# Designing a minibinder against Ahniella TsaE

We begin with a 66-residue minibinder that lays two helices against TsaE, a tRNA threonylcarbamoyladenosine biosynthesis protein from Ahniella. Every structure and outcome here is computed rather than measured.

The target: MSTALSEELADEAATLALAARLALALKPPLLIALEGNLGAGKTTLARGVIQTLAPGTRVKSPTYTLVESYPVPFGAIHHFDLYRLVDPDELEQIDLAGFADANAVLLIEWPDKGGERTAYPDLRVQLAYDGAGRTAQVHALSQSGQRVLDALSANGPVS

The starting design: PLSPMARHVRRQMRRYLRLARNARDPRAAARRYLKIAKWAKLRHGEDPDARRILDSYRRKFEEVAR

Computed backbone of the complex, before any changes:
């Protein structure tokens, strides 16, 4: 049983296909860290997850609002972008506890900015440039994360 | 010895309890951190050490919130 999955993403469509597979593997509650440099595909992946579970939803970037929330069949996805966060204690001011629900999945871009509050996710997704494409590395850091990773691995690419 | 995840959970809960006790409104802060502790238990409760730690701190937050 592997605690990590590595996948080459030739183009944006491949990123969206991974996002769809991840979306179908989600079982709340989860905290998912999305890591990678600017332009590596974090927001595209988050949009793909949200749109798979809530087709037709207009997905807004949370870079300036810090968080955007989306009702989905299992409950809700809360999409955070911490890029502009100056002080990790600002997460306390936005009432992070208000997002901590049994039927919630948190997708967090730039998780290092959140300090201790985002230091131990269930899954960590690392996106990196690889020539004209990207690579994705998905790491399970908890038993809940491992169950999602196993489901993701079982469906494979082109599922 | 505690797993790294359980050690992290303990550090996080200890900090939240201190913050709740020193908050302007300790009852309200404790209720918020109680919610976070419950959510952490849903995510990590299959780790016996993390479960024990979270159950202990849940009770401490409940005491502050009374």
């Amino acid at each position: 049983m592997s605690t990590a999955l590595s996948e080459e993403l030739a183009d944006e469509a491949a990123t969206l296909a991974l996002a769809a597979r991840l979306a179908l593997a989600l079982k709340p509650p989860l905290l998912i860290a999305l890591e990678g440099n600017l332009g590596a595909g974090k927001t595209t992946l988050a949009r793909g997850v949200i749109q798979t579970l809530a087709p037709g939803t207009r997905v807004k970037s949370p870079t300036y609002t810090l968080v955007e929330s989306y009702p989905v069949p299992f409950g809700a996805i809360h999409h955070f972008d911490l890029y502009r966060l100056v002080d990790p204690d600002e997460l306390e001011q936005i009432d992070l506890a208000g997002f901590a629900d049994a039927n919630a999945v948190l997708l967090i871009e730039w998780p290092d900015k959140g300090g201790e509050r985002t230091a131990y996710p269930d899954l960590r997704v690392q996106l990196a440039y690889d020539g004209a494409g990207r690579t994705a590395q998905v790491h399970a850091l908890s038993q809940s994360g491992q169950r999602v990773l196993d489901a993701l691995s079982a469906n494979g690419p082109v599922s | 010895p505690l797993s790294p995840m359980a050690r992290h959970v303990r550090r996080q809960m200890r900090r939240y309890l201190r913050l709740a006790r020193n908050a302007r409104d300790p009852r309200a802060a404790a209720r918020r951190y109680l919610k976070i502790a419950k959510w952490a238990k849903l995510r990590h409760g299959e780790d016996p050490d993390a479960r024990r730690i979270l159950d202990s701190y849940r009770r401490k937050f409940e005491e502050v919130a009374r």

On the binder's first helix, Met5 and His8 rest against target Tyr120, while Arg15 forms a salt bridge with target Asp89. On the second, Trp39 nestles among target Pro29, Leu30, Leu31 and Leu106, and Arg43 pairs with target Asp122. Binder Glu46, in the following loop, pairs with target Arg147. Each step makes its replacements in the best design so far, the incumbent.

1. True or false: Met5Ile with Arg43Lys strengthens predicted binding? False; it weakens. Met5 lies against target Tyr120, and Arg43 against target Pro29 and Leu31, but the variant cannot be placed reliably. Lysine keeps the charge without arginine's broad hydrogen-bonding tip, and isoleucine branches close to the backbone. Either change could be responsible.

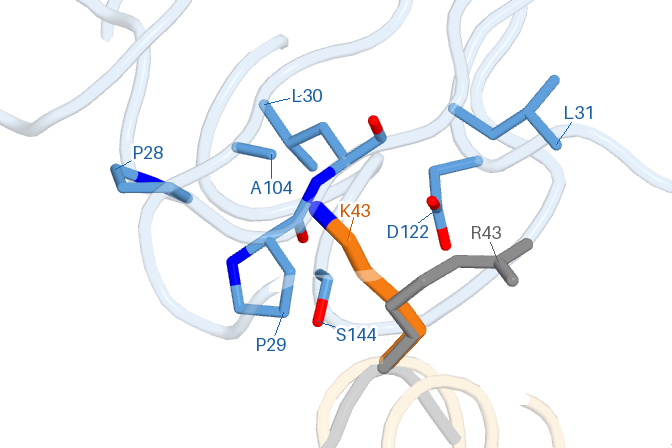
Arg43Lys overlaid on the incumbent's pose near target Pro29, Leu31 and Asp122, with the old side chain gray, the new one orange and target residues blue. Each close-up shows one of several predicted models, with close polar atoms joined by dashes; a bond that most other predictions lack is treated as absent in the text.

2. Is predicted binding lower or higher after Tyr16Lys and Asp47Tyr? Much lower. Tyr16, on the first helix, only grazes target Arg117, and the loop's Asp47 only grazes target Gln143. Lysine might repel Arg117, but the variant has no dependable pose, and such faint contacts hardly explain so large a loss.

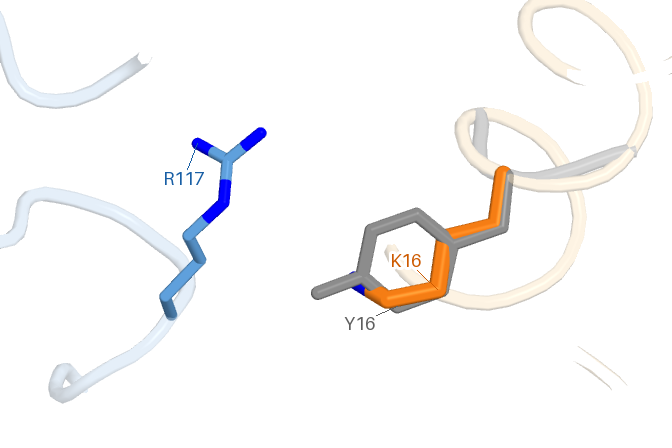
Tyr16Lys overlaid on the incumbent's pose beside target Arg117.

3. Suppose we swap in Leu42Tyr, Arg43Gln and Glu46Tyr. Is that an upgrade? No, a predicted downgrade. Leu42, on the second helix, sits against target Pro29 and Ala102, where tyrosine may be too bulky. The other replacements remove the charges that pair with target Asp122 and Arg147. With no clear pose, we cannot apportion the blame.

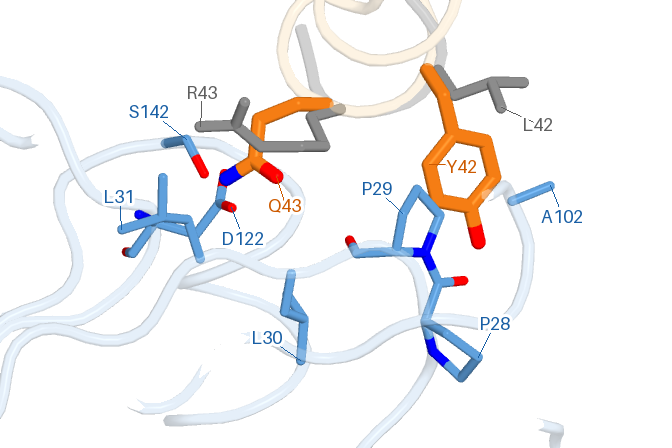
Arg43Gln and Leu42Tyr superimposed on the incumbent near target Pro29, Ala102 and Asp122.

4. Does a variant with Arg32Tyr, Arg43Asn and Glu46Asp outperform the incumbent? No, it is predicted to underperform. Arg32, on the second helix, merely brushes target Glu92, Asp95 and Ala97. The new contacts are uncertain, but asparagine offers no charge to target Asp122, and aspartate, though still negative, may fall short of target Arg147.

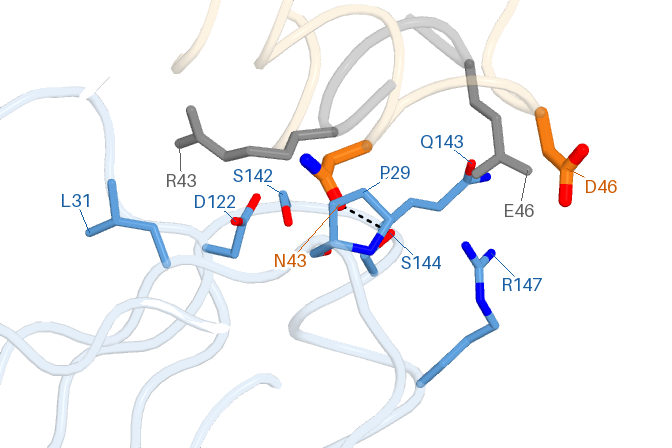
Arg43Asn and Glu46Asp near target Asp122, Gln143, Ser144 and Arg147.

5. Which way does predicted affinity move with Arg11Gln and Arg43Tyr? Downward. Arg11, on the first helix, scarcely meets target Glu116, whereas Arg43 holds a salt bridge to target Asp122 that tyrosine cannot make. That makes position 43 the likelier cause, though the variant gives no trustworthy structure to check.

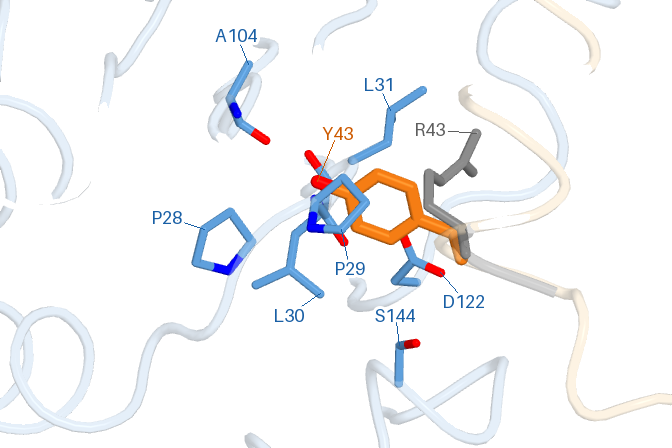
Arg43Tyr overlaid on the incumbent's pose near target Pro29, Leu31 and Asp122.

6. Is it true that Arg32Ala with Glu46Arg strengthens binding? No; predicted binding weakens. Alanine gives up Arg32's light touch around target Asp95, while arginine at 46 sets a positive charge where glutamate pairs with target Arg147. Repulsion is plausible, although the variant's placement is unresolved. The starting design remains the incumbent.

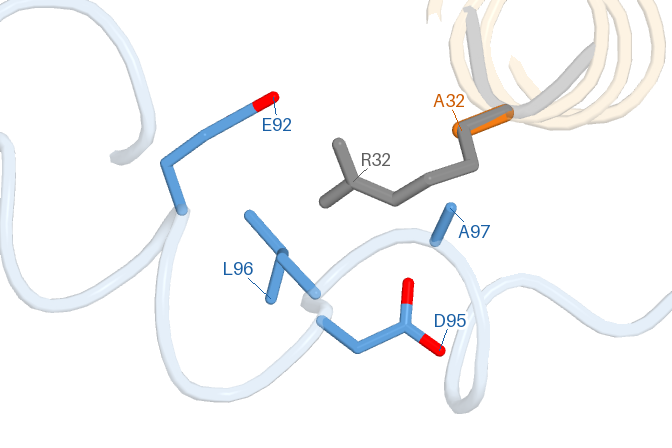
Arg32Ala superimposed on the incumbent near target Glu92, Asp95 and Ala97.

7. Is predicted binding lower or higher after Pro4Glu and Gln12Leu? Much higher. Two marginal positions on the first helix now pack against the target, Glu4 on its Tyr120 and Leu12 on its Glu116 and Arg117. Binder Arg43 also gains packing against target Asp122. Charged side chains have nonpolar stems, which may explain why leucine suits this spot, though we cannot divide the credit. Both replacements enter the new incumbent.

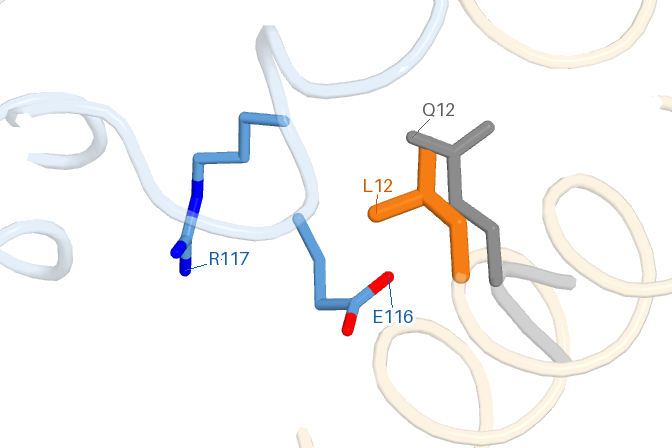
Gln12Leu beside target Glu116 and Arg117.

8. Would swapping in Lys35Val and Trp39Tyr be an upgrade? No, a large predicted downgrade. On the second helix, Lys35 leans on target Ala97, while Trp39 covers a leucine-rich patch and hydrogen bonds to the backbone of target Asp101. No convincing pose emerges for the variant. Tyrosine's smaller ring may cover that patch poorly, and valine is less suited to a helix.

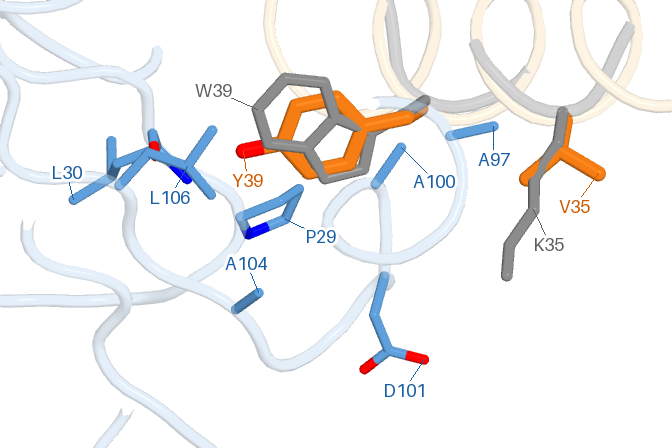
Trp39Tyr and Lys35Val overlaid on the incumbent's pose near target Leu30, Ala97, Asp101 and Leu106.

9. Do Arg11His, Leu42Ser and Arg43Leu together outperform the incumbent? No, they fall far behind in the prediction. In this incumbent, Arg11 forms a salt bridge with target Glu116, as Arg43 does with target Asp122. Both charges go, and serine offers little nonpolar surface to target Pro29 and Ala102. All three may contribute, but the new arrangement is uncertain.

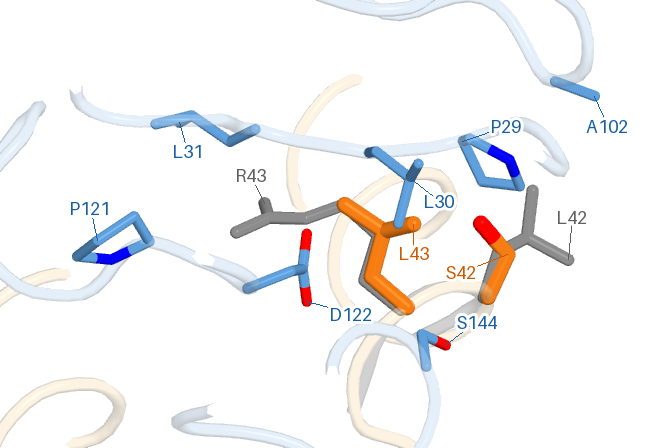
Arg43Leu and Leu42Ser superimposed on the incumbent near target Pro29, Ala102 and Asp122.

10. Which direction does computed affinity take with His8Phe and Glu46Lys? Sharply downward. His8 touches target Glu116, Ala119 and Tyr120 and hydrogen bonds to the Glu116 backbone, which phenylalanine's ring cannot do. Lysine at 46 reverses the charge facing target Arg147, echoing step 6. Either could matter, and the variant has no reliable pose.

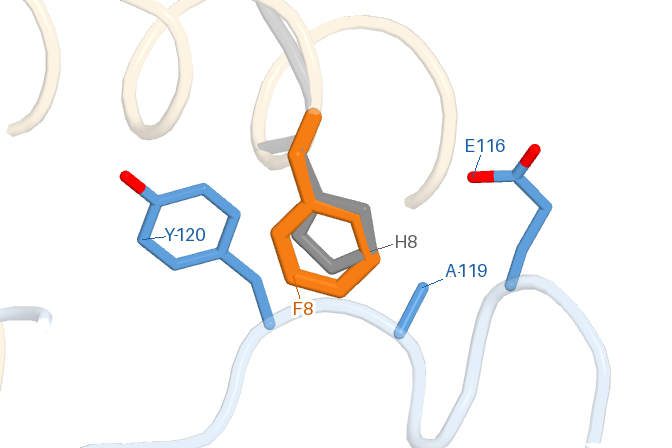
His8Phe overlaid on the incumbent's pose near target Glu116, Ala119 and Tyr120.

11. True or false: Tyr33Trp with Glu46Gln strengthens predicted binding? False; it becomes far weaker. Tyr33, on the second helix, hydrogen bonds to target Glu92, and the larger tryptophan lacks its hydroxyl. Glutamine keeps glutamate's size but loses the charge that attracts target Arg147. The variant's placement is doubtful, so both explanations remain inferences.

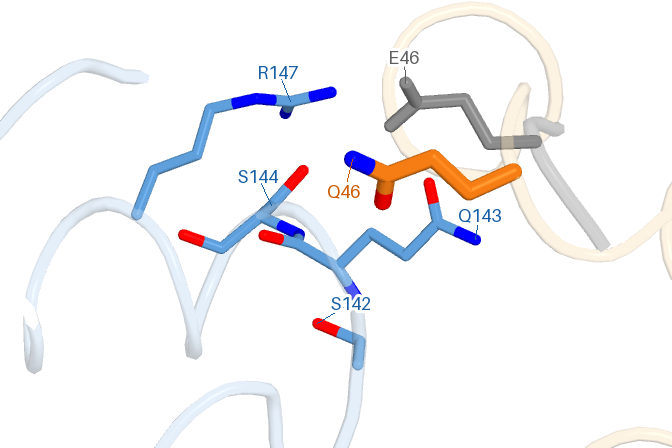
Glu46Gln superimposed on the incumbent near target Gln143 and Arg147.

12. Is modelled binding lower or higher after Leu12Val and Arg32Lys? Lower. Val12 still meets target Glu116 but loses leucine's contact with target Arg117, while Lys32 rests on target Ala97 just as arginine does. Valine's shorter reach looks the likelier cause, though it is not tested alone.

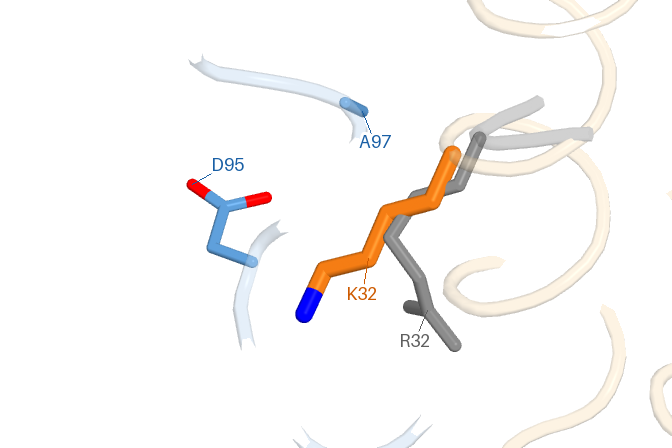
Arg32Lys near target Asp95 and Ala97.

13. Suppose we introduce Ala29Leu and Ile36Leu. Is that an upgrade? Yes, a predicted upgrade. Both lie on the second helix, where position 29 makes no lasting target contact before or after. Leu36 keeps isoleucine's contact with target Ala97 and adds target Leu96, while binder Lys35 gains a hydrogen bond to the Ala97 backbone. Branching farther from the backbone may improve the fit, and Leu29 could help within the binder. Both carry forward.

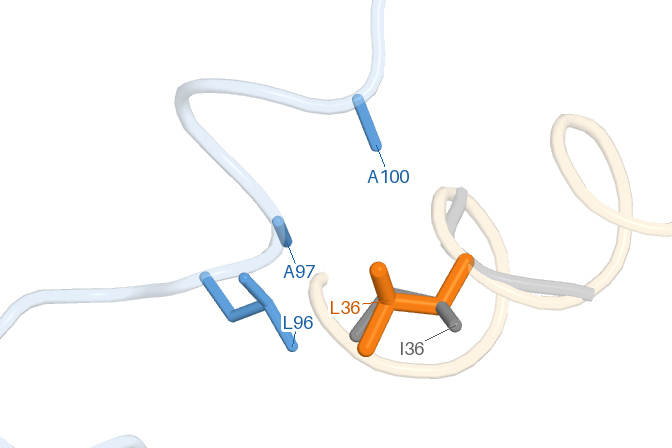
Ile36Leu near target Leu96, Ala97 and Ala100.

14. Does the variant with Arg32Glu, Lys35Met and Glu46Arg outperform this incumbent? No, it is predicted to do far worse. Arg32 now pairs with target Asp95, and Glu46 still pairs with target Arg147, so two attractions probably become repulsions. Methionine also replaces the amine-tipped side chain beside target Ala97. The variant yields no credible pose.

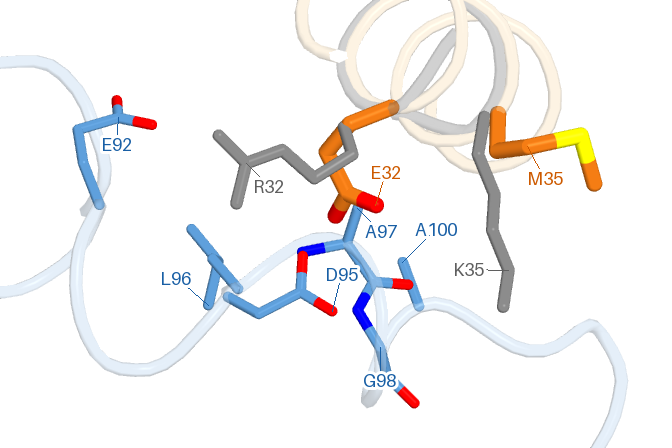
Arg32Glu and Lys35Met overlaid on the incumbent's pose near target Glu92, Asp95 and Ala97.

15. Where does predicted affinity go with Met5Ala and Lys38Arg? Steeply downward. Ala5 still touches target Tyr120, and position 38, on the second helix, has no consistent target contact with either side chain. Binder His8 stops packing against target Glu116. The first helix may sit less snugly, but these modest changes do not fully explain the drop.

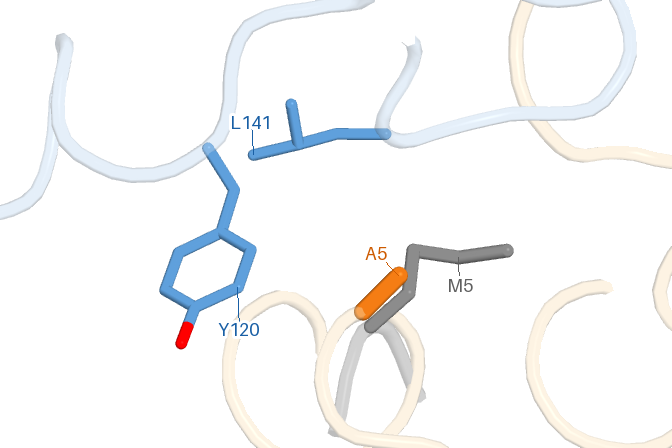
Met5Ala near target Tyr120 and Leu141.

16. Is it true that Leu29Ala with Leu36Val strengthens binding? No; predicted binding is much weaker. Position 29 still has no stable target contact, while Val36 keeps target Ala97 but loses Leu96. Binder Lys35 loses its hydrogen bond to the Ala97 backbone, and Trp39 its contact with target Leu30. Together with step 13, this suggests that leucine at 36 helps seat its neighbors.

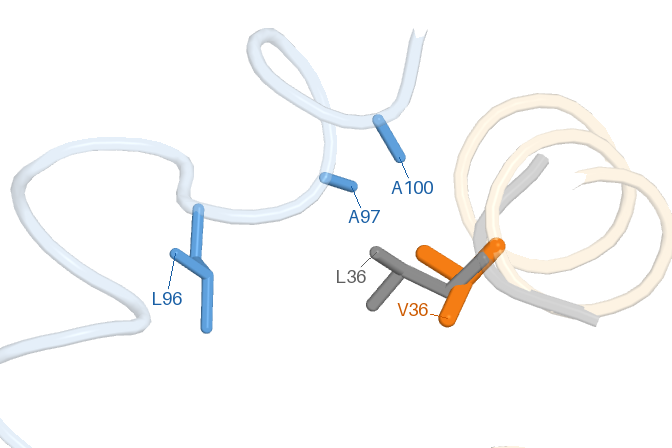
Leu36Val near target Leu96, Ala97 and Ala100.

17. Is predicted binding lower or higher after Met5Ala, Lys38Arg and His44Leu? Higher. His44, on the second helix, only skims target Tyr120, Asp122 and Ser142, whereas Leu44 packs against Tyr120. Binder Arg43 gains a hydrogen bond to that tyrosine's backbone, although His8 loses its hydrogen bond and packing with target Glu116. Ala5 still touches Tyr120, and Arg38 stays unengaged. Only His44Leu separates this variant from step 15, so it earns the credit in this setting, probably by giving the ring a nonpolar partner. All three replacements are kept.

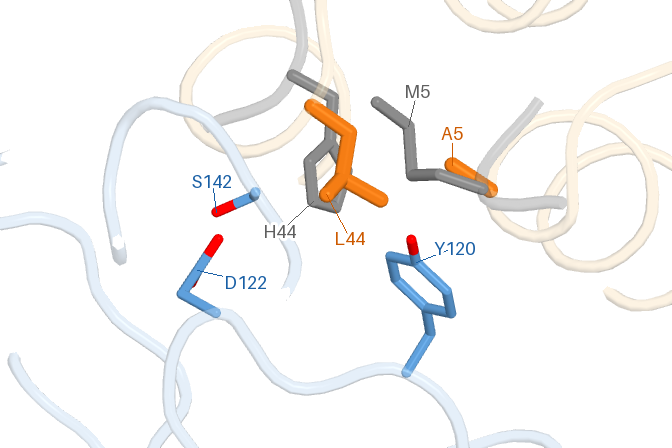
His44Leu and Met5Ala near target Tyr120, Asp122 and Ser142.

18. Would Lys35His with Arg43Tyr be an upgrade? No, a large predicted downgrade. Lys35 now forms a salt bridge with target Asp101 besides bonding to the Ala97 backbone, and Arg43 engages target Asp122 and the Tyr120 backbone. The variant cannot be positioned with confidence, but two largely neutral rings seem poor substitutes for these flexible, positive side chains.

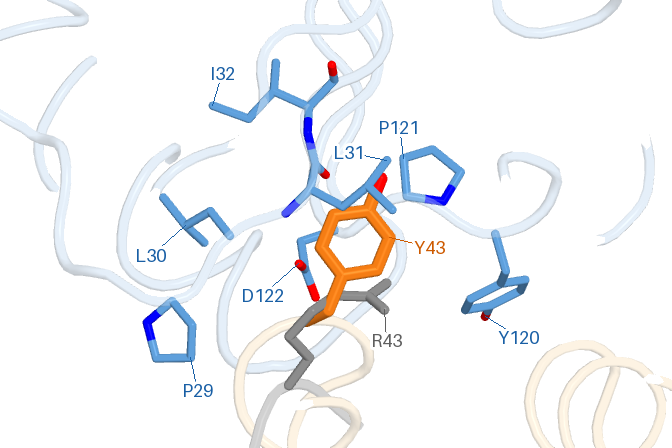
Arg43Tyr superimposed on the incumbent near target Pro29, Leu31, Tyr120 and Asp122.

The best design overall comes from step 17 and is predicted to bind far better than the start. It carries Pro4Glu, Met5Ala, Gln12Leu, Ala29Leu, Ile36Leu, Lys38Arg and His44Leu.

Its sequence: PLSEAARHVRRLMRRYLRLARNARDPRALARRYLKLARWAKLRLGEDPDARRILDSYRRKFEEVAR

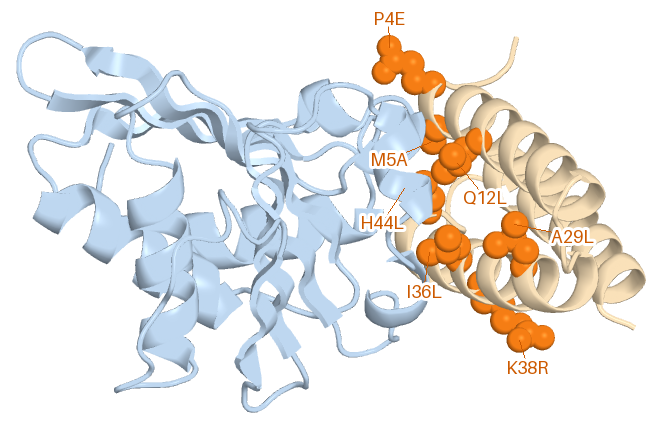
The final complex, with the target pale blue, the binder pale orange and side chains that differ from the start as orange spheres.

So what does this target want from a binder? The predictions favor nonpolar packing built around Trp39, which covers target Pro29, Leu30, Leu31 and Leu106. They favor leucine at binder position 12 against target Glu116 and Arg117, at 36 against target Leu96 and Ala97, and at 44 against target Tyr120, which binder Glu4, Ala5 and His8 also touch. Only Leu44 has its contribution isolated.

Around that packing, they favor complementary charges: binder Arg11, Arg15, Arg32, Lys35 and Arg43 face target Glu116, Asp89, Asp95, Asp101 and Asp122, respectively, and binder Glu46 faces target Arg147. Binder Tyr33 adds a hydrogen bond to target Glu92. Although the evidence comes from combined replacements, the predictions argue against reversing these charges, shrinking Trp39, or putting valine at 12 or 36. Most consistently, they favor keeping Arg43 and Glu46, since every variant that replaces either fares worse.